# Swapping side chains on a minibinder for carbonic anhydrase

The target is carbonic anhydrase, an enzyme that interconverts carbon dioxide and bicarbonate. Its binding site here is a short, mostly helical stretch of surface.

Target sequence: MQILEQVLAANQTFTKNLSDQFVHYFSEPSKMPKRQLAIFTCMDTRLVDFLEPAMGIKRGEAKVIKNAGNSVTGPFEATIRSLIVGIFELGVKEVFVIGHLDCGVSHTTSQGLTEKMLARGISPDAIKMIEKELEDWLDHFHHPINNVKEVVDKIHNNPLIPKDVPIHGLMFNPHTGELEVVVNGY

Starting binder: GKKMTLKEEFLFLYRNGQSNFVEDMYQWLKEETDYDVEDPNSSEAELKELFKEFYKIKTGKDYDQ

Computed backbone of the complex, before any changes:
């Protein structure tokens, strides 16, 4: 069975059982996060269904933004745009930037990624067209703690982000569920 | 998936705002050459040579692929 079929089958079971087992899922949650919080973190699979419980965050309580390595790659890129909507339209008043131990992006280089892309038939010309962006993203770094600090600074110093929004930096251990503060944004 | 031509790759990246190199090359093609990258009949081989030329101008490096 293909993944799409597996997901659709799981969805049928979920919605069929929702009234019997998960009545709280029928409540109409606000688009406004109840904690007035945005969380920006890594797409690492080990954080799925683990980070939010470790923070006591439930459905409807926070906005969650994820990308590879919790990186900010420009002053008005997709993550920054998401934070702007969160802050100005959706009631976000505080932001957590959460990196994690054992982060795979800290070991990725532009050359290494390019080699893998070429090996699977990606056009060399297309890669050359974005070579600088790959280098700037992947090669200028990265201890995960230092990346969190840098991302907090990039968001805080961004002229499009209000200065009265605290930007906190945290490190998460994907093996233990422990959180550590590395930047107190107050 | 499908193999795109150089022109198709270039225009995709230009239209989606993915690369400063591509934006700069598009402007250079318009201002400094007679090549119309938007013309479906313009030569792929000529575009490749212009790409190599602009890559050298922009980075100082030769592009041999």

The site runs from target Ser123 to Glu133. All swaps are in the 65-residue binder, so any residue numbered above 65 belongs to the target. Each mutant is built from and compared with the parent sequence, the best design so far. Every structure and outcome here is computed, and none is measured.

## S19G + N20Q

The binder's loop residue Ser19 hydrogen-bonds to the backbone of target Met129, and Asn20 bonds through its backbone to Glu133. Does S19G + N20Q improve affinity?

Prediction: No, affinity is about equal, and the parent stays. Gly19 loses the bond and only grazes Glu133. Gln20 keeps its backbone bond, which needs no particular side chain.

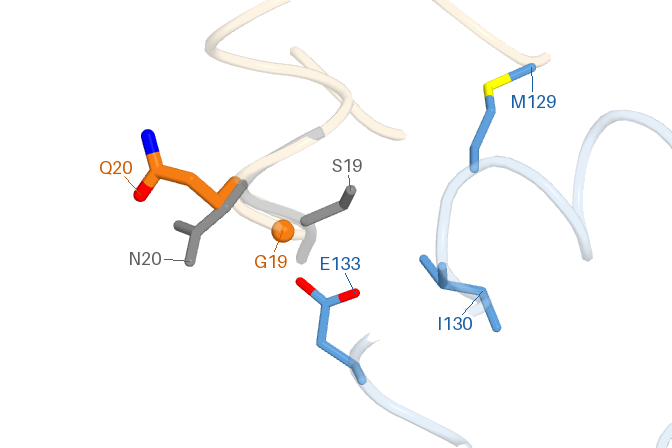
S19G + N20Q beside Met129, Ile130 and Glu133, with old side chains gray, new ones orange and target residues blue. The close-ups each come from a single predicted structure, whose polar contacts are dashed; the discussion ignores those that don't recur across predictions.

## F10K + Q18N

Phe10, in the first helix, rests on Met129, while loop residue Gln18 brushes Ile130 and Glu133. Does F10K + Q18N help or hurt?

Prediction: It hurts badly, leaving no reliable pose. A charged lysine probably suits the greasy methionine poorly, though Asn18 may contribute.

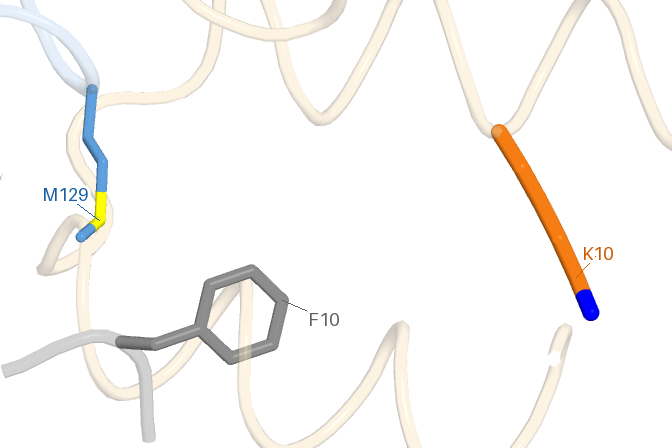
F10K near Met129, laid onto the parent's pose.

## F21V + Y55D

Phe21, in the second helix, grazes Met129. Tyr55, in the third, lies against Lys128 and hydrogen-bonds to Glu131. Is F21V + Y55D a tighter or looser binder?

Prediction: Far looser, with no dependable placement. Both swaps remove aromatic bulk, and aspartate could also repel Glu131.

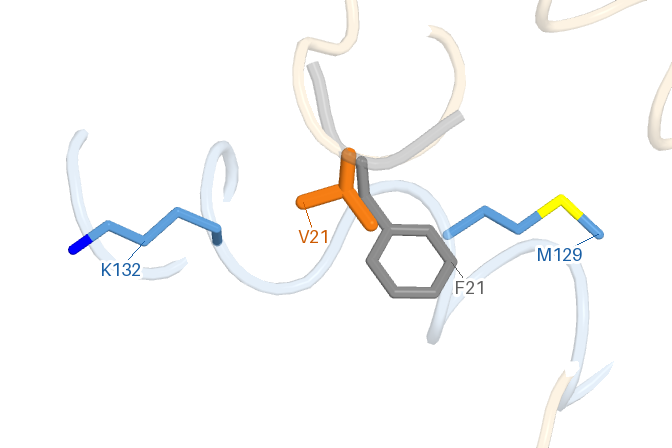
F21V with Met129 and Lys132, overlaid on the parent's pose.

## L13F + Q18L

Leu13, in the first helix, sits against Met129 and Ile130, and Gln18 lightly touches Ile130 and Glu133. Does L13F + Q18L compromise binding?

Prediction: No, it strengthens binding, and this mutant becomes the parent sequence. Phe13 keeps both contacts and adds Ala126, while Leu18 stays peripheral. The ring plausibly covers more nonpolar surface, but neither swap is tested alone.

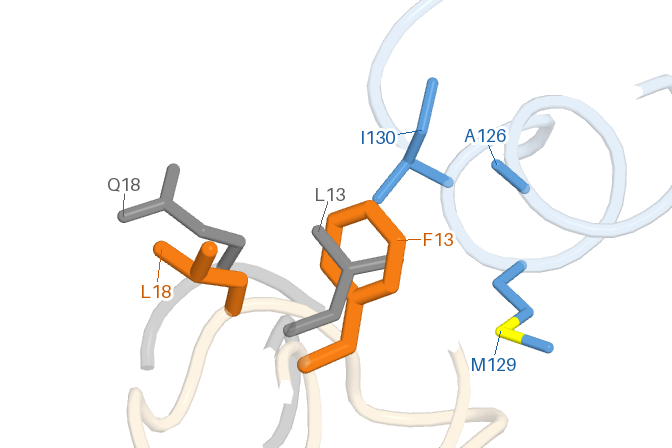
L13F + Q18L with Ala126, Met129 and Ile130.

## F51M

Phe51, in the third helix, presses against Asp125 and Met129. Does the binder hold the target better with F51M?

Prediction: Yes, better, and the swap is carried forward. Met51 packs against Met129, and in later models against Asp125 too. It gains no new partner, so the benefit may come from a flexible, unbranched chain fitting more comfortably than a rigid ring.

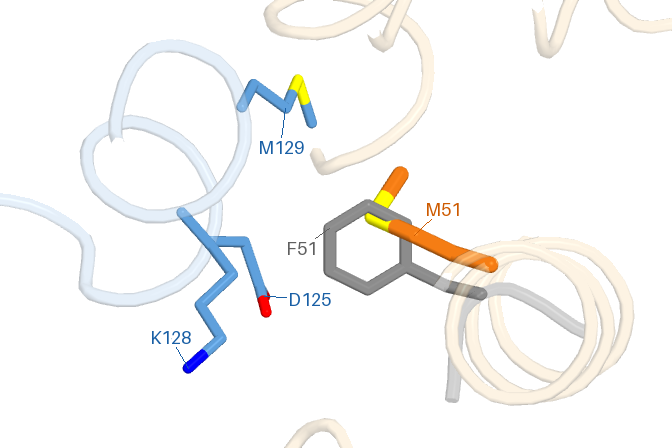
F51M among Asp125, Lys128 and Met129.

## Y63F

Tyr63, in the binder's tail, hydrogen-bonds to Asp125 and meets Lys128 through packing and a backbone bond. Does Y63F raise affinity?

Prediction: No, affinity is poorer. Phe63 keeps both Lys128 contacts but has no hydroxyl to offer Asp125. That lost bond is the likely cost, even though binder Glu9 no longer sits near Asp125's like charge.

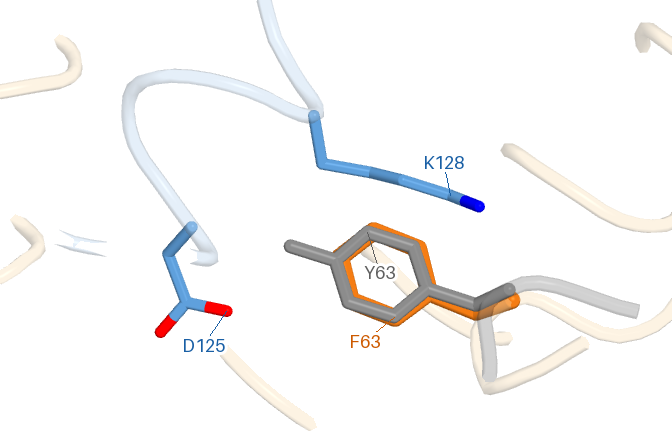
Y63F beside Asp125 and Lys128.

## K3P + N20S

Lys3, in the opening loop, skims Gly121, and Asn20 makes its backbone bond to Glu133. Does K3P + N20S help or hurt?

Prediction: It helps, giving a new parent sequence. Pro3 has no lasting target contact. Ser20 keeps the backbone bond and adds a side-chain bond to Glu133. A short hydroxyl suits that carboxylate and may explain the gain, though proline could contribute by stiffening the loop.

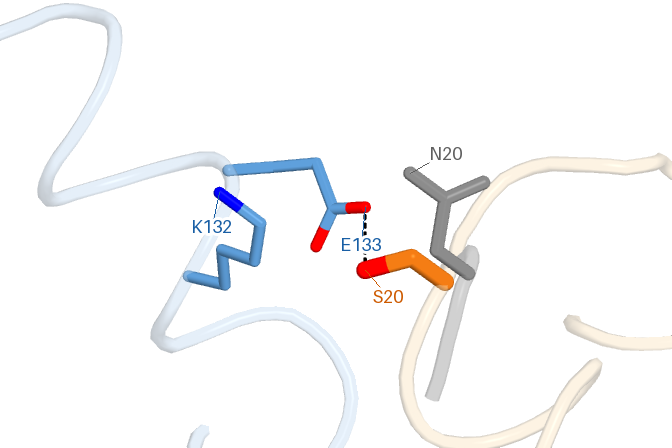
N20S next to Lys132 and Glu133.

## L6I + M51I

Leu6, in the first helix, leans on Asp125, and Met51 lies against Asp125 and Met129. Does L6I + M51I bind more tightly or more loosely?

Prediction: More loosely. Ile6 adds Met129 and Glu9 picks up Ala126, but Ile51 leaves Asp125 and scarcely reaches Met129. Isoleucine, branched near the backbone, may lack methionine's reach.

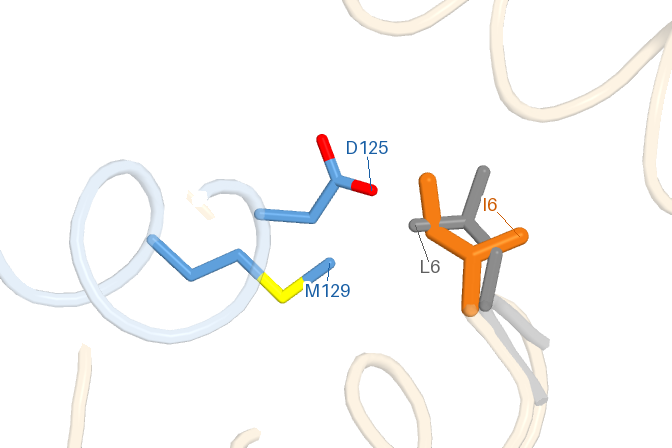
L6I with Asp125 and Met129.

## F10N + L18W

Phe10 rests on Met129, and Leu18 brushes Ile130 and Glu133. Is binding compromised by F10N + L18W?

Prediction: Yes, severely, and the model finds no convincing pose. Small, polar asparagine probably cannot replace the ring's nonpolar contact, although bulky tryptophan might also disturb the loop.

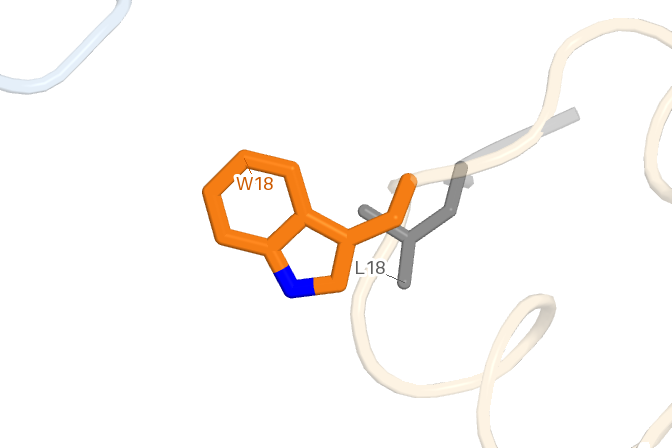
L18W, with no target residue close enough to draw.

## S19Y + Y55H

Ser19 bonds to the Met129 backbone. Tyr55 lies along Lys128 and Glu131, hydrogen-bonding to the latter. Is the target bound better with S19Y + Y55H?

Prediction: No, worse. Tyr19 trades its bond for packing on Ile130 and Glu133, and Phe21 settles against Met129. However, His55 only grazes its neighbours, and Ser20 loses its side-chain bond to Glu133. The new packing apparently fails to repay these losses.

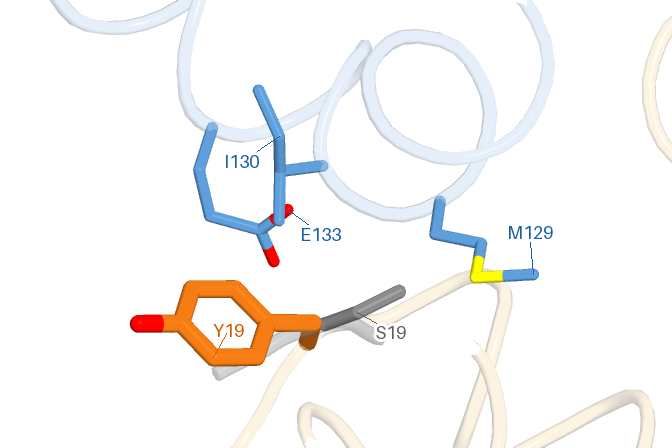
S19Y beside Met129, Ile130 and Glu133.

## F13P + F21Q

Phe13 covers Ala126, Met129 and Ile130, while Phe21 just reaches Met129. Does F13P + F21Q give better affinity?

Prediction: No, far poorer, with no trustworthy pose. Proline removes a broad contact and may kink the first helix, while losing Phe21 could weaken the binder's own fold.

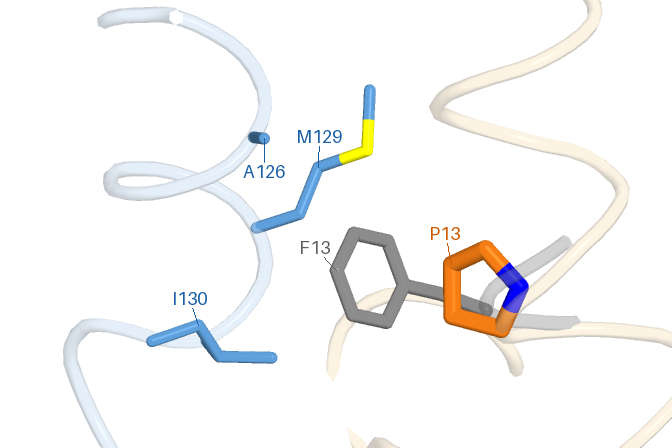
F13P against Ala126, Met129 and Ile130, laid onto the parent's pose.

## E9G + S20P

Glu9, in the first helix, hydrogen-bonds to Ser123 but lies near the like-charged Asp125. Ser20 bonds to Glu133 through backbone and side chain. Does E9G + S20P help or hurt?

Prediction: It hurts. Gly9 merely brushes Met129, and Pro20, lacking both a hydroxyl and an amide hydrogen, only packs against Glu133. The lost bonds probably outweigh any relief from charge repulsion.

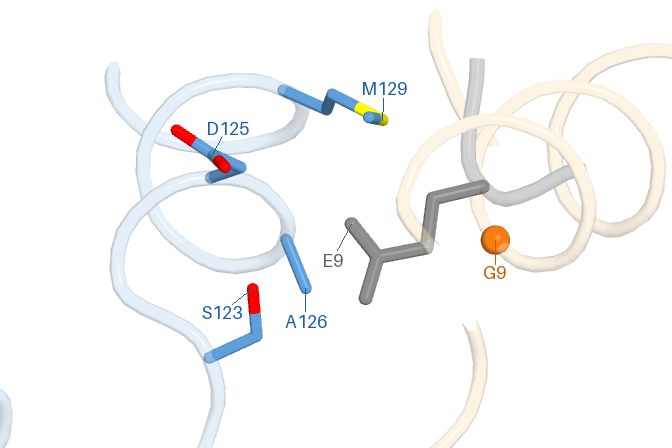
E9G with Ser123, Asp125, Ala126 and Met129.

## S19N

Ser19 reaches from its loop to bond with the Met129 backbone. Is the S19N mutant tighter or looser?

Prediction: Far looser, with no reliable pose. The contacts do not explain a drop this large: glycine and tyrosine, each in a double mutant, also give up this bond yet still dock.

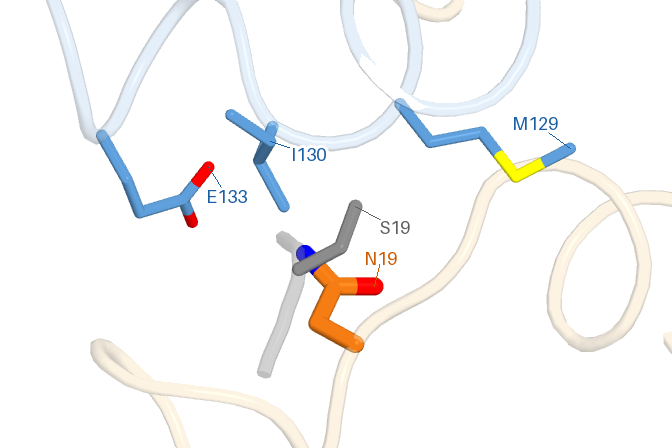
S19N near Met129, Ile130 and Glu133, overlaid on the parent's pose.

## K48L

Lys48, in the third helix, packs against Asp125 and forms a salt bridge with it. Does K48L compromise binding?

Prediction: Yes, binding is weaker. Leu48 hardly reaches Asp125. This lone swap suggests that the aspartate is better served by a long, positively charged partner.

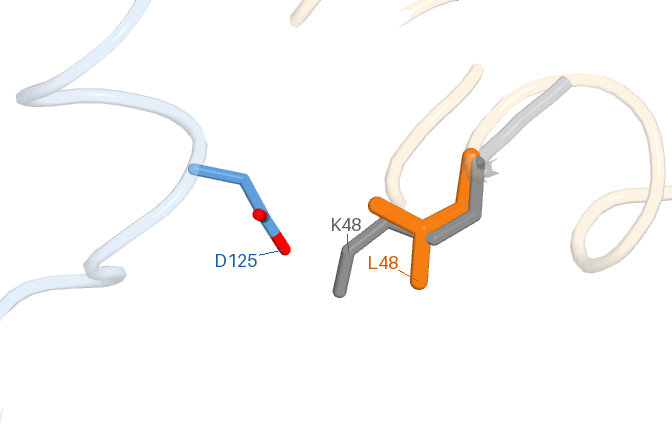
K48L beside Asp125.

## F10L + V22R

Phe10 and the second helix's Val22 both press on Met129. Does the binder do better with F10L + V22R?

Prediction: No, much worse, and no pose is convincing. Leucine shrinks one nonpolar contact and arginine brings bulk and charge to the other, so either could spoil the fit around Met129.

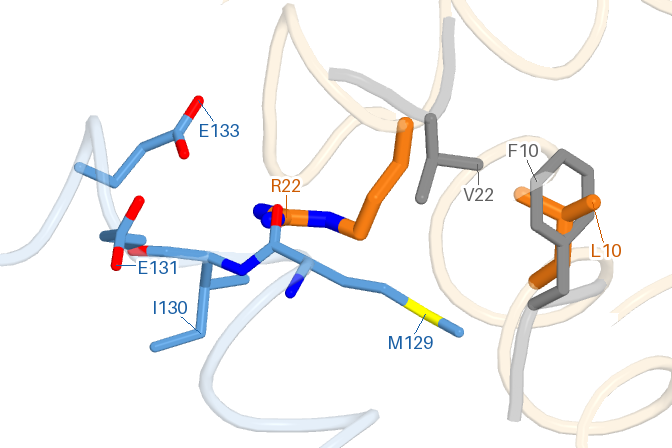
F10L + V22R with Met129, Ile130, Glu131 and Glu133, laid onto the parent's pose.

## F10Y + L18R

Phe10 lies on Met129, with Leu18 at the fringe of Ile130 and Glu133. Does F10Y + L18R improve affinity?

Prediction: No, affinity is far poorer. Tyr10 still packs on Met129, but Arg18 lands near the target's Arg81. Repulsion between the arginines is a plausible cause, as is an awkwardly placed tyrosine hydroxyl.

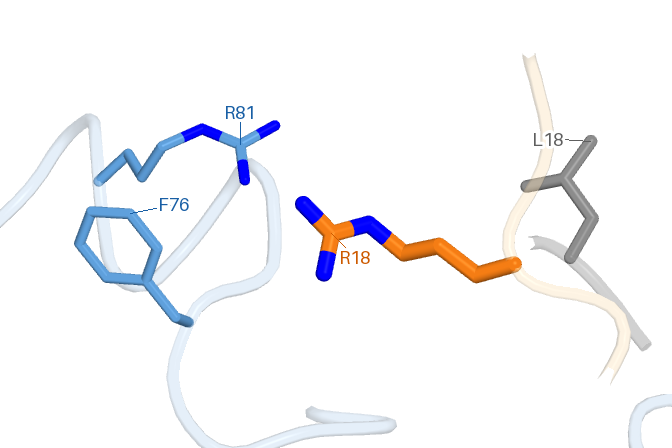
L18R near Phe76 and Arg81.

## L6N + Y55W

Leu6 rests on Asp125, while Tyr55 packs along Lys128 and Glu131 and bonds to Glu131. Does L6N + Y55W help or hurt?

Prediction: It hurts. Asn6 keeps its packing and gains a hydrogen bond to Asp125, and Glu9 leaves that charge and meets Ala126. Trp55 keeps both packing contacts but loses the Glu131 bond. That loss, or reduced nonpolar character at position 6, may outweigh the gains.

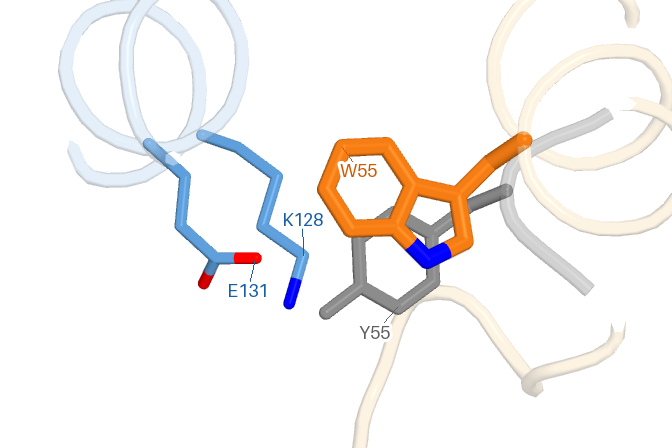
Y55W beside Lys128 and Glu131.

## The resulting design

The best design carries K3P + L13F + Q18L + N20S + F51M. It is predicted to bind far better than the starting binder, with a confidently modelled interface.

Final binder: GKPMTLKEEFLFFYRNGLSSFVEDMYQWLKEETDYDVEDPNSSEAELKELMKEFYKIKTGKDYDQ

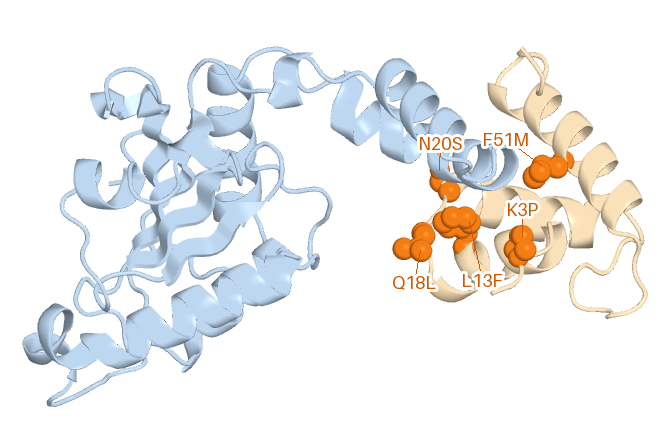
The final complex, with the target pale blue, the binder pale orange and side chains that differ from the start as orange spheres.

## What this target wants

The predictions favor a nonpolar cradle around target Met129, made from binder Phe10, Phe13, Val22 and Met51. Phe13 also covers Ala126 and Ile130, and flexible methionine beats phenylalanine at position 51.

Around that cradle, they favor polar partners for the target's acids. Asp125 takes a positive charge from Lys48, a hydroxyl from Tyr63 and packing from Leu6. Glu131 pairs with the hydroxyl of Tyr55, and Glu133 with that of Ser20. Both tyrosines also lie against Lys128, while Glu9 bonds to Ser123 and Ser19 to the Met129 backbone.

The clearest things to avoid, each predicted to weaken binding on its own, are asparagine at 19, leucine at 48 and phenylalanine at 63. Double mutants argue less directly against replacing Phe10, Phe21 or Tyr55, placing proline at 13 or 20, and putting arginine at 18 or 22.